# Shaping an antibody Fv against a Methanocella glutaredoxin-like protein

The surface covered by the binder runs from the end of a helix, through the loop that follows it, and across to a neighbouring loop and strand. It mixes charged side chains with nonpolar ones and belongs to a YruB-family glutaredoxin-like protein from Methanocella.

The target sequence is: MKKVKIYSQPTCPDCNNVKAYLDRKGVPYEDINVQEDKKAMEEMVRRYGIRVTPVIIIGDRVMVGFNAPKLNKLLSAED

The binder is an antibody Fv, and its starting sequences are: VH: QVQLVQSGAEVKKPGASVKVSCKASGYTFTDYSMNWVRQAPGQGLEWMGLINSEGIYTNYAQKLQGRVTMTTDTSTSTAYMELRSLRSDDTAVYYCARRDDTGSLDYWGQGTLVTVSS VL: DIQMTQSPSSLSASVGDRVTITCKASQNIDYWLGWYQQKPGKAPKRLIYSASSLDSGVPSRFSGSGSGTEFTLTISNLQPEDFATYYCQQDYSNSLTFGQGTKLEIK

In silico complex, binder last:
């Protein structure tokens, strides 16, 4: 089972859309609110060089922004 | 103390490739992304792209898409930048630089001169 | 990409002077701007991050200000070691961009 992690913000529409999408597919995920967790935001910037949410980690892969076809392809590539 | 030590200068012909290494020490390599910046003689700084040190995410400058590949080797704490199909206007000093939690570049390598001439 | 435009491209000043370098962004970047100093033959060195925060070990005669689209670097009481080229750089977007540089020459 792949672990899915999402760096998100409550005011980010694409963040809410990707979580709704995963909920409908029954895919569990860890939601990290970088608006409330300053250390998580700093980690996102430091490790990935990314300041824009959502950042979606699926196993050893990273997707920036919500693209349902791309997300579905990454999820179905899991072992 | 943080150090970024780059490979030595290179002379290449047009159409060749170059791969520059950047060995990191003094910090946890996988906690920081590595950025590559180049500077043509007498010119300003140009960001080329980044790789997260675990090697799972890259973001390349649009100008260089298709010609650049960045990789890492976490066992040696080393980042690599490969530029293919070299042209004379790729002559530059190539720097690696670490991006910290402020989002800017806190430590830089000493630079690697790559000269492309026929 | 976000364009960063510095002015002036070069200037001359005397030891003890106060100089100001301006950096303009093509769009709002909040305060996500850094300033770097580069001496000939050397790698750049970070001076300021987040528009106004002085990096560790940088003399207090350096200061940064601004937000949104317009930013300044001020060097007070100019010293001989301040002869260098200065670059601004935005880190608001995922693609970092630098200003074209400002060469400071000491008379």
């Amino acid at each position: 089972m792949k672990k899915v992690k999402i760096y998100s913000q409550p005011t980010c529409p694409d963040c809410n859309n990707v979580k709704a999408y995963l909920d409908r597919k029954g895919v569990p995920y860890e939601d990290i609110n970088v608006q409330e967790d300053k250390k998580a935001m700093e980690e996102m910037v430091r490790r990935y060089g990314i300041r824009v949410t959502p950042v979606i980690i699926i196993g050893d892969r990273v997707m920036v922004g919500f693209n349902a076809p791309k997300l579905n392809k990454l999820l179905s590539a899991e072992d | 103390q943080v150090q970024l030590v780059q490979s030595g200068a290179e002379v290449k012909k047009p159409g060749a490739s170059v791969k520059v290494s950047c060995k990191a020490s003094g910090y946890t390599f996988t906690d920081y992304s590595m950025n590559w910046v180049r500077q043509a003689p007498g010119q300003g700084l140009e960001w080329m792209g980044l790789i997260n040190s675990e090697g799972i995410y890259t973001n390349y400058a649009q100008k260089l898409q298709g010609r650049v590949t960045m990789t890492t080797d976490t066992s040696t704490s080393t980042a690599y930048m490969e530029l293919r199909s070299l042209r004379s206007d790729d002559t530059a000093v190539y720097y690696c630089a670490r991006r910290d939690d402020t989002g800017s570049l806190d430590y830089w390598g000493q630079g690697t001169l790559v000269t492309v001439s026929s | 990409d976000i364009q960063m435009t510095q002015s002036p491209s070069s200037l001359s000043a005397s030891v003890g002077d106060r100089v100001t370098i301006t950096c303009k962004a093509s769009q709002n970047i909040d305060y996500w701007l850094g300033w770097y100093q580069q001496k000939p033959g050397k790698a750049p060195k970070r001076l300021i991050y987040s528009a106004s925060s002085l990096d560790s070990g940088v003399p207090s005669r350096f200061s940064g200000s601004g937000s949104g689209t317009e930013f300044t670097l001020t060097i007070s009481n100019l010293q001989p070691e301040d002869f260098a080229t200065y670059y601004c750089q935005q880190d608001y977007s995922n693609s970092l961009t630098f200003g074209q540089g400002t060469k400071l020459e000491i008379k």

All structures and binding outcomes here are predicted in silico, not measured. Numbering is sequential along each chain and follows no antibody scheme. Binder residues are labelled heavy or light. Each variant is built from the running best, initially the starting design, and compared with it.

## The heavy-chain loops

The first variant changes heavy Tyr32 to Phe, heavy Tyr57 to Arg and heavy Asp100 to Leu, and it ranks lower than the starting design. The replacements remove a hydroxyl from CDR-H1, put a positive charge in place of a ring in CDR-H2, and make an acidic position in CDR-H3 nonpolar. Neither design can be placed reliably on the target, so contacts cannot explain the difference. The starting design remains the running best.

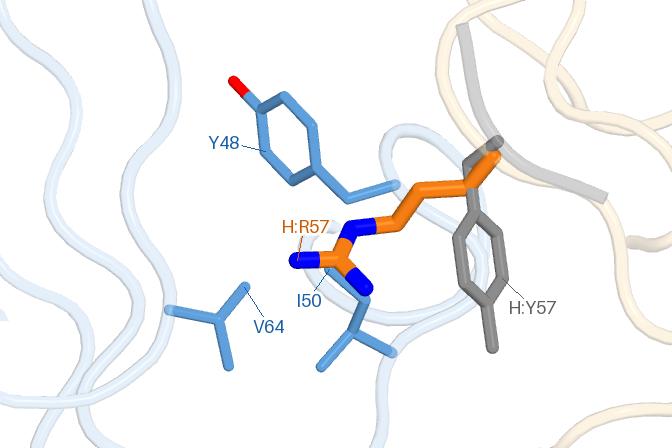
Heavy Tyr57 to Arg near target Tyr48, Ile50 and Val64, with the old binder laid onto the new pose, the old side chain in gray, the new one in orange and target residues in blue. Dashes in these pictures mark polar contacts in a single prediction; some don't hold up in repeat predictions, and the text doesn't count them.

Changing heavy Arg99 to Met gives a variant that outperforms the starting design in silico. A credible complex now emerges, in which this CDR-H3 methionine rests against target Gly49, just past the helix. That glycine lies between target Arg46 and Arg47 on one side and Arg51 on the other. A binder arginine would plausibly be repelled here, whereas methionine offers a long, flexible side chain without the charge. Heavy Met99 is carried forward.

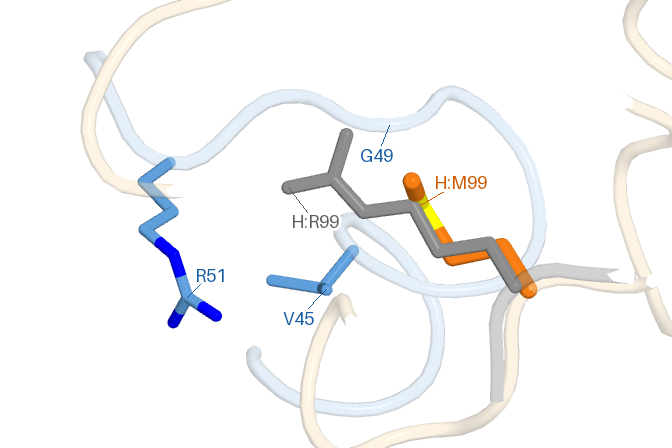
Heavy Arg99 to Met, shown with target Val45, Gly49 and Arg51.

A variant pairing heavy Asn52 to Asp with heavy Glu54 to Asp ranks lower. In the running best, these CDR-H2 residues both engage target Arg47. Heavy Asn52 hydrogen-bonds to its backbone while leaning on target Tyr48, and heavy Glu54 forms a salt bridge with its side chain. The variant has no dependable pose, but the chemistry suggests two costs: aspartate lacks the hydrogen-bond donor of asparagine, and it has a shorter reach than glutamate. Extra negative charge does not automatically suit a basic surface.

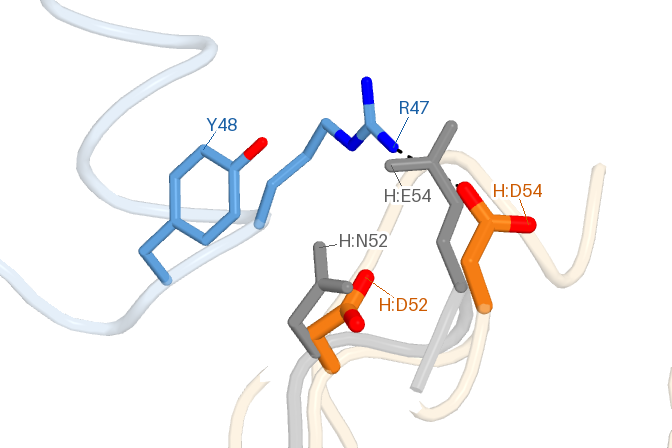
Heavy Asn52 to Asp and heavy Glu54 to Asp, beside target Arg47 and Tyr48.

The combination of heavy Asp31 to Arg, heavy Tyr57 to Trp and heavy Asp100 to Ala underperforms in silico. Beforehand, heavy Asp31 makes a salt bridge with target Arg47 and a backbone hydrogen bond to target Arg46. Heavy Tyr57 lies on a largely nonpolar patch formed by target Tyr48, Ile50, Val62 and Val64, while heavy Asp100 only grazes target Val45 and Arg46. Afterwards, the binder's placement is uncertain. Charge reversal beside an arginine and a larger ring on the patch are both possible causes, but their effects cannot be separated.

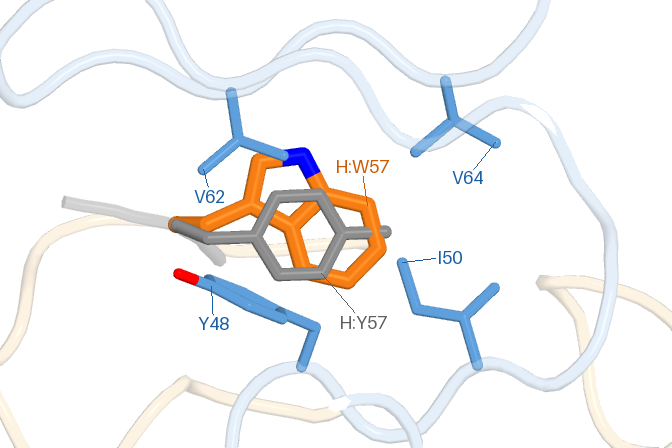
Heavy Tyr57 to Trp, with target Tyr48, Ile50, Val62 and Val64.

## The helix end and the adjoining loop

With light Tyr92 to Gly, the ranking is essentially unchanged. The CDR-L3 tyrosine only brushes target Arg51, and the glycine makes no lasting contact, which suggests that the ring contributes little. Elsewhere, heavy Leu50, Met99 and Asp101 gain packing against target Gly49, Val45 and Arg46, respectively, without a net predicted benefit. The replacement is not kept.

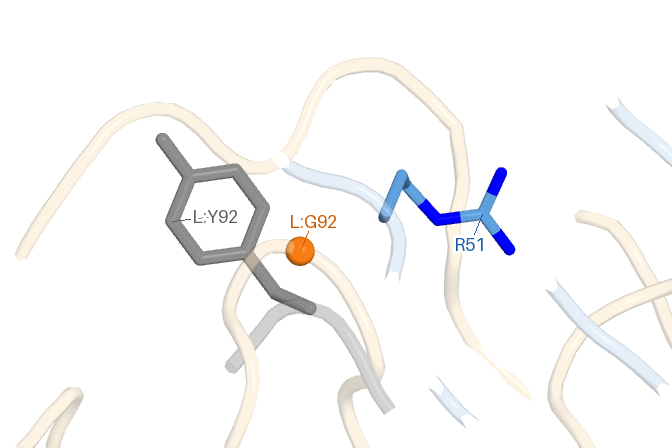
Light Tyr92 to Gly, next to target Arg51.

The next variant combines heavy Ser33 to Trp, heavy Ile56 to Ser and heavy Asp101 to Arg, and it ranks far lower. Heavy Ser33 sits tightly against the helix in the running best. Both its backbone and its hydroxyl hydrogen-bond to the backbone of target Arg46, and it also touches target Arg47. Heavy Ile56 covers target Asp60 and Val62, and heavy Asp101 lies against the like-charged target Glu42.

An arginine near that glutamate looks attractive on paper, yet the variant yields no reliable complex. Crowding by the tryptophan or loss of the isoleucine's packing could outweigh any such benefit.

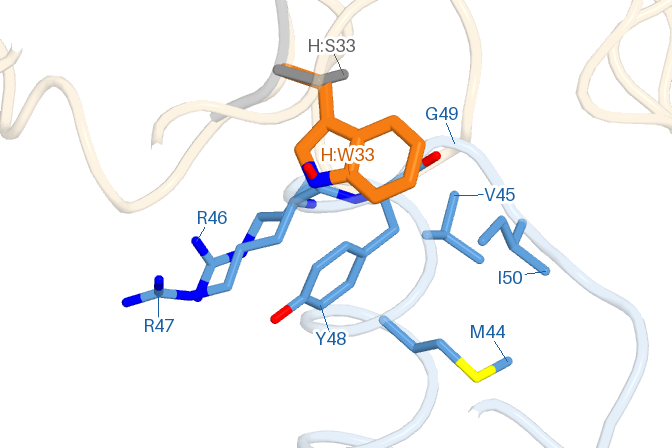
Heavy Ser33 to Trp, with the variant laid onto the earlier design's pose beside target Met44 through Ile50.

On its own, heavy Ser33 to Tyr underperforms by a wide margin. The serine's close approach to target Arg46 and Arg47 gives way to a binder that cannot be confidently positioned. This time the effect belongs to a single position. Where two backbones come near enough to hydrogen-bond, there is probably no room for an aromatic ring, an explanation that also fits the tryptophan variant.

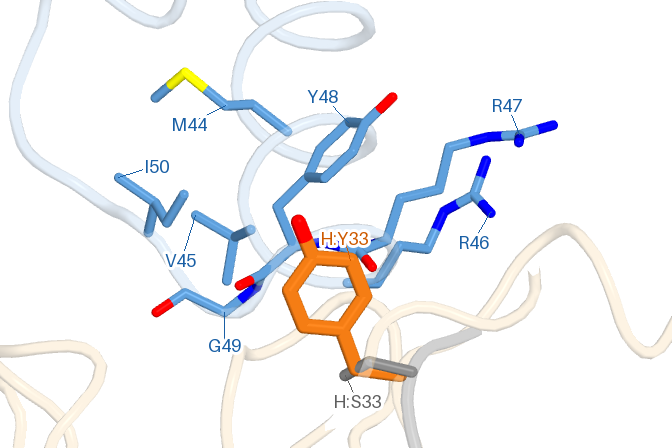
Heavy Ser33 to Tyr, with the variant superimposed on the earlier design's pose and target Met44 through Ile50 drawn.

Together, heavy Asp31 to Pro, heavy Tyr57 to His and light Asn94 to Gln lower the ranking. Proline removes the charge that pairs with target Arg47 and constrains a backbone that bonds to target Arg46. Histidine offers the patch around target Tyr48 a smaller, more polar ring. Glutamine lengthens a side chain that skims target Gly49 through Val52, as well as Val64. Any of these could contribute, and there is no trustworthy pose to distinguish them.

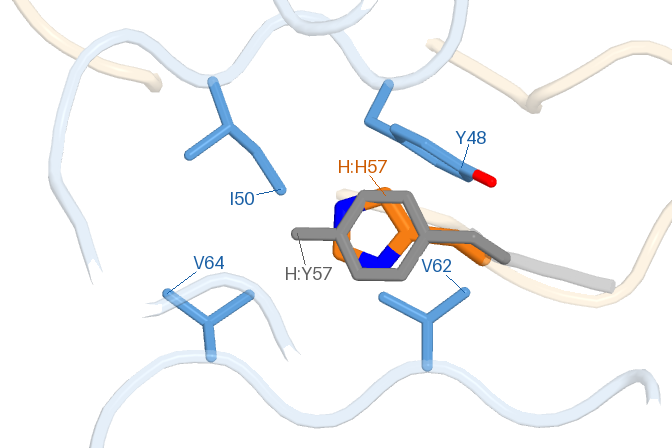
Heavy Tyr57 to His, among target Tyr48, Ile50, Val62 and Val64.

A variant carrying heavy Asp31 to Glu, heavy Leu50 to Gln and light Asp91 to Trp underperforms the running best. Light Asp91 holds target Arg51 through a salt bridge and a backbone hydrogen bond, and tryptophan cannot supply that charge. The glutamate keeps an acid available for target Arg47, while the glutamine makes a position at the edge of target Tyr48 and Gly49 polar. Losing the light-chain salt bridge is a reasonable suspect, although the new pose is unresolved and the replacement is not tested alone.

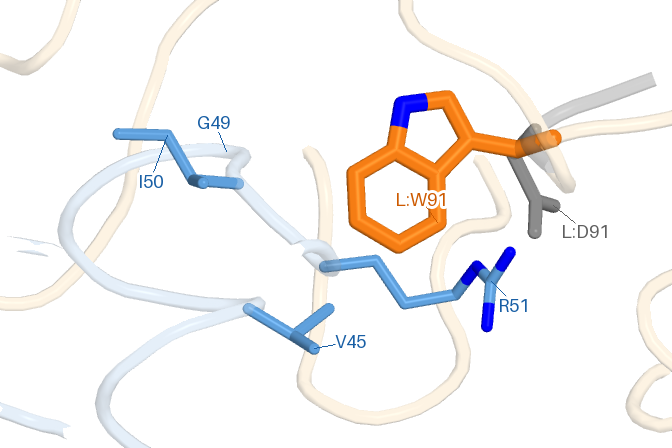
Light Asp91 to Trp, with target Val45, Gly49, Ile50 and Arg51.

Heavy Asp31 to Val ranks about level with the running best. Valine retains the backbone hydrogen bond to target Arg46 and exchanges the salt bridge with target Arg47 for packing against it. Arginine has a stretch of hydrocarbon as well as a charged tip, so either kind of partner can suit it. The acid at heavy position 31 thus appears dispensable, but with no gain from valine, the aspartate stays.

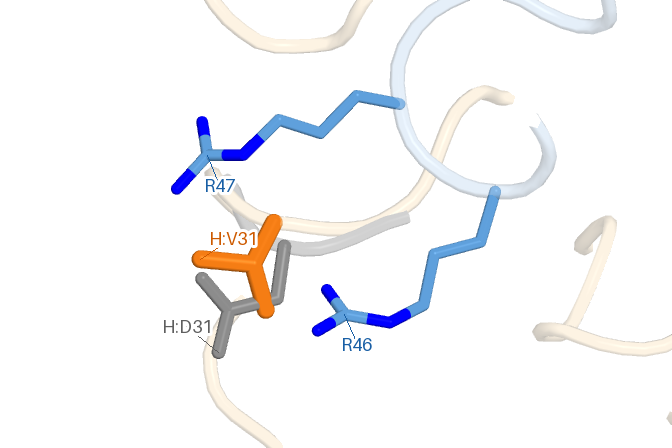
Heavy Asp31 to Val, beside target Arg46 and Arg47.

Changing heavy Leu50 to Phe moves the design down the ranking. The leucine makes only glancing contact with target Tyr48 and Gly49, which might suggest a gap that a larger residue could fill. With phenylalanine, however, the model no longer settles on a clear arrangement. The rigid ring may disturb the fit of the surrounding loops.

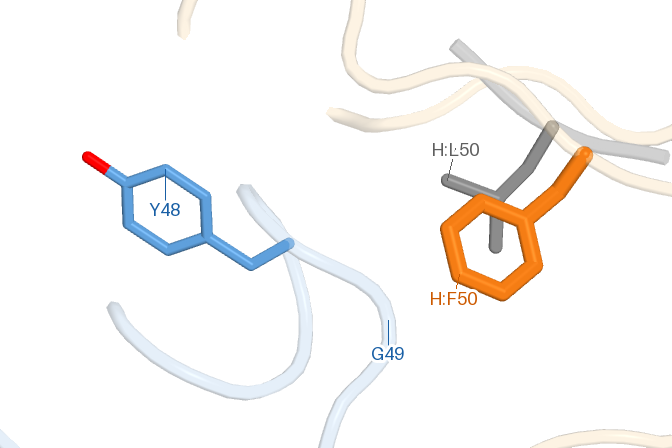
Heavy Leu50 to Phe, near target Tyr48 and Gly49.

The variant with heavy Tyr32 to Asp ranks far below the running best. The tyrosine lies against target Arg46, whereas the aspartate variant has no well-defined pose. An aromatic ring gives arginine a broad surface to rest on, and a short carboxylate apparently cannot substitute despite its complementary charge. It also adds a second acid directly beside heavy Asp31.

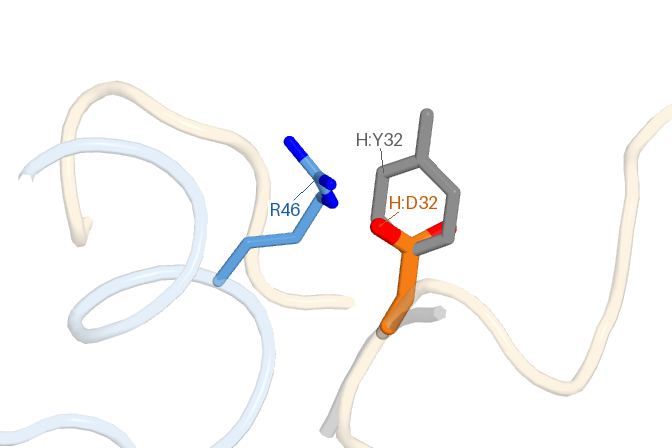
Heavy Tyr32 to Asp, shown with target Arg46.

When heavy Ser33 to Ala is joined by heavy Asp101 to Gly, the variant ranks higher. Alanine gives up the hydroxyl's hydrogen bond but preserves the backbone-to-backbone bond with target Arg46, so small size seems to matter more here than polarity. Glycine removes the acid beside target Glu42 and only lightly touches target Glu42, Val45 and Arg46. Relief of charge repulsion is a plausible contribution, although neither replacement can be credited alone. Both enter the running best.

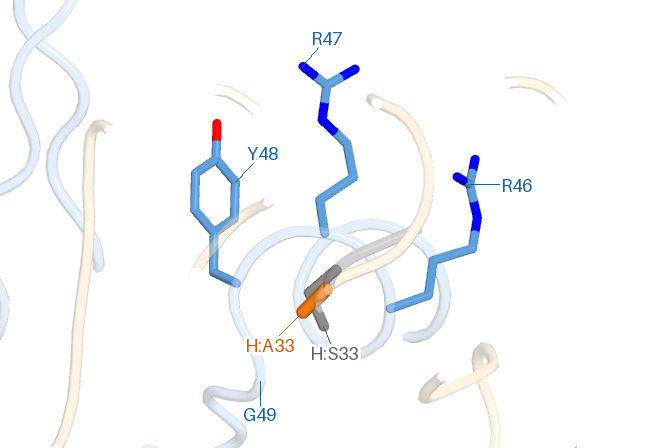
Heavy Ser33 to Ala, with target Arg46, Arg47, Tyr48 and Gly49.

## CDR-L3 and CDR-H2 along the loop and strand

Light Asn94 to Trp underperforms heavily in silico. The asparagine sits at the fringe of target Gly49, Ile50, Arg51, Val52 and Val64, and with tryptophan the complex can no longer be modelled with confidence. Faint contact with several neighbours need not mean an empty pocket. The space may simply be too narrow for an indole ring.

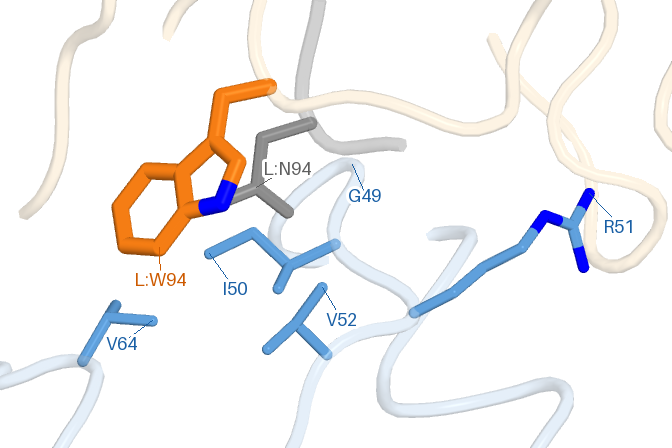
Light Asn94 to Trp, near target Gly49 through Val52 and Val64.

Combining heavy Ile56 to Phe, light Tyr92 to Gln and light Ser95 to Pro raises the ranking. Phenylalanine meets the same target residues as isoleucine (Tyr48, Asp60 and Val62), perhaps covering them more fully. Light position 92 still just reaches target Arg51, and light position 95 has no persistent target contact before or after, though proline may stiffen CDR-L3.

Elsewhere, light Asn94 gains a hydrogen bond to the backbone of target Gly49. Heavy Asn52 loses its bond to the backbone of target Arg47, and heavy Tyr57 loses its packing with target Val64. The improvement belongs to the set as a whole, and all three replacements are carried forward.

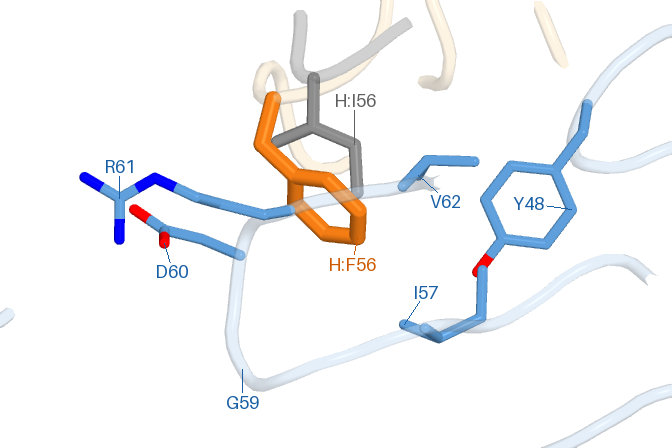
Heavy Ile56 to Phe, among target residues including Tyr48, Asp60 and Val62.

With light Asn94 to Ala, the design outperforms the running best. The newly gained hydrogen bond to target Gly49 disappears, alanine makes no consistent contact, and a backbone hydrogen bond from heavy Thr30 to target Arg47 is also lost. The contacts therefore do not explain the gain. A small side chain may be easier to accommodate here, which would agree with the lower rankings of the glutamine and tryptophan variants. Light Ala94 is kept.

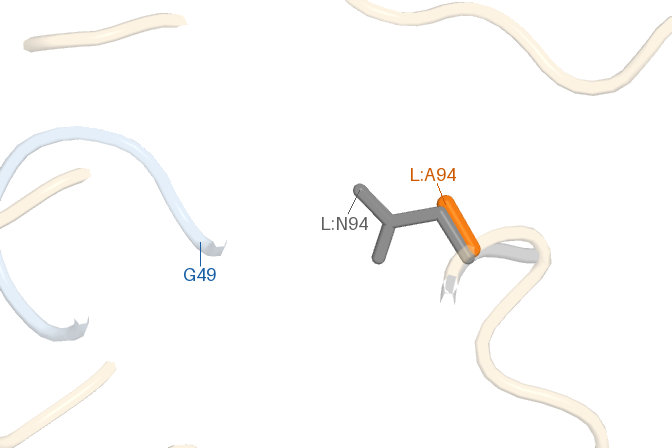
Light Asn94 to Ala, beside target Gly49.

## CDR-H2 and CDR-H3 against the helix

Pairing heavy Leu50 to Phe with heavy Gly101 to Pro produces a far lower ranking. Both positions go from marginal contact to real packing, the phenylalanine against target Arg47, Tyr48 and Gly49 and the proline against target Glu42. Heavy Thr30 gains a backbone hydrogen bond to target Arg46, and heavy Asn52 both touches target Arg47 and bonds to its backbone.

In exchange, heavy Asp31 loses its hydrogen bond to target Arg46 and its salt bridge with target Arg47, and heavy Tyr32 no longer rests on target Arg46. The new packing seems to come at the expense of CDR-H1's fit on the helix. Phenylalanine also ranks lower alone in an earlier design, but the proline's share is unknown, and neither is kept.

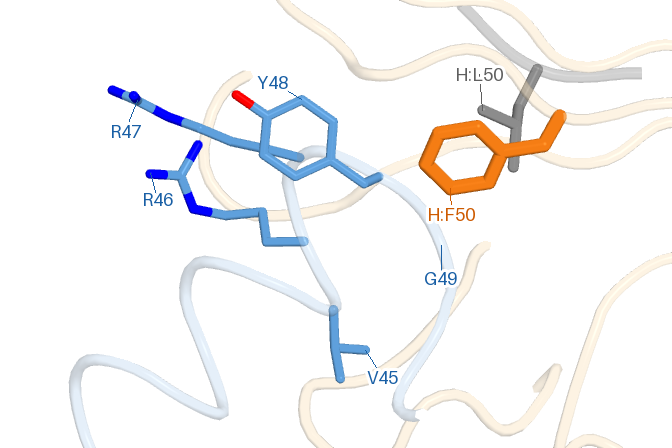
Heavy Leu50 to Phe, with target Val45 through Gly49.

Heavy Asp100 to Ile ranks far lower than the running best. Either side chain makes only slight contact with target Val45 and Arg46, and the variant even regains the backbone hydrogen bond from heavy Thr30 to target Arg47, so the contacts leave the drop unexplained. The aspartate may support the shape of CDR-H3 or offset nearby positive charge. Either idea fits the lower-ranked combinations containing leucine or alanine here, and the aspartate stays.

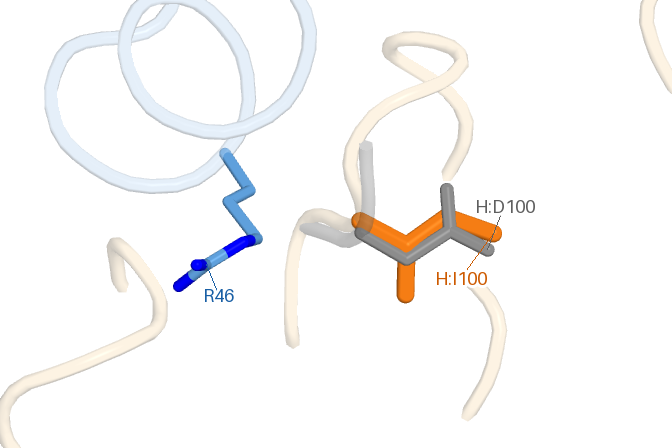
Heavy Asp100 to Ile, next to target Arg46.

## The whole interface

The best design overall is the one reached with light Asn94 to Ala. It also carries heavy Ser33 to Ala, Ile56 to Phe, Arg99 to Met and Asp101 to Gly, along with light Tyr92 to Gln and Ser95 to Pro. It ranks far higher than the starting design, and its interface is predicted with moderate confidence.

Its sequences are: VH: QVQLVQSGAEVKKPGASVKVSCKASGYTFTDYAMNWVRQAPGQGLEWMGLINSEGFYTNYAQKLQGRVTMTTDTSTSTAYMELRSLRSDDTAVYYCARMDGTGSLDYWGQGTLVTVSS VL: DIQMTQSPSSLSASVGDRVTITCKASQNIDYWLGWYQQKPGKAPKRLIYSASSLDSGVPSRFSGSGSGTEFTLTISNLQPEDFATYYCQQDQSAPLTFGQGTKLEIK

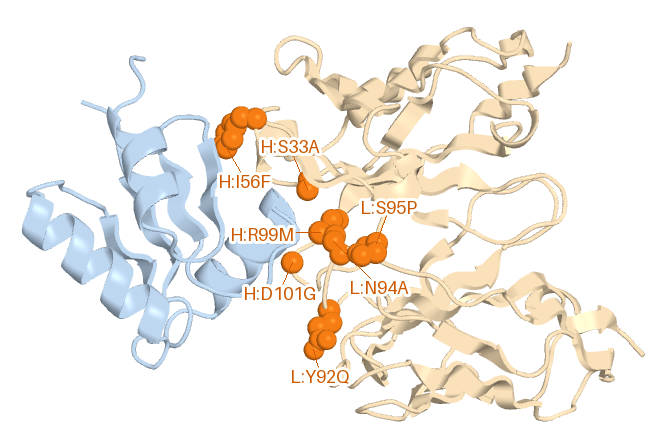
The whole final complex, with the target in pale blue, the binder in pale orange and the side chains that differ from the start as orange spheres.

The predictions favor a binder that meets the target's arginines with well-placed acids, aromatic rings and backbone hydrogen bonds. Target Arg46 is held by the ring of heavy Tyr32 and the backbones of heavy Asp31 and Ala33. Target Arg47 pairs with heavy Glu54 and Asp31, although valine serves about as well at the latter position. Target Arg51 is met by the charge of light Asp91, the ring of light Trp32 and the backbone of heavy Thr102.

Between these charges, the models prefer neutral methionine to arginine at heavy position 99, over target Gly49. The patch around target Tyr48 and Val62 takes the rings of heavy Phe56 and Tyr57, with heavy Asn52 alongside. The higher-ranked designs have small residues at heavy positions 33 and 101 and light position 94, and they retain heavy Leu50 and Asp100 despite the faint contacts of both.

The predictions argue against large rings at heavy positions 33 and 50 or light position 94, against exchanging heavy Tyr32 for aspartate, and against making heavy Asp100 nonpolar. On this surface, they favor a close backbone fit at the helix end over extra contacts won by adding bulk there.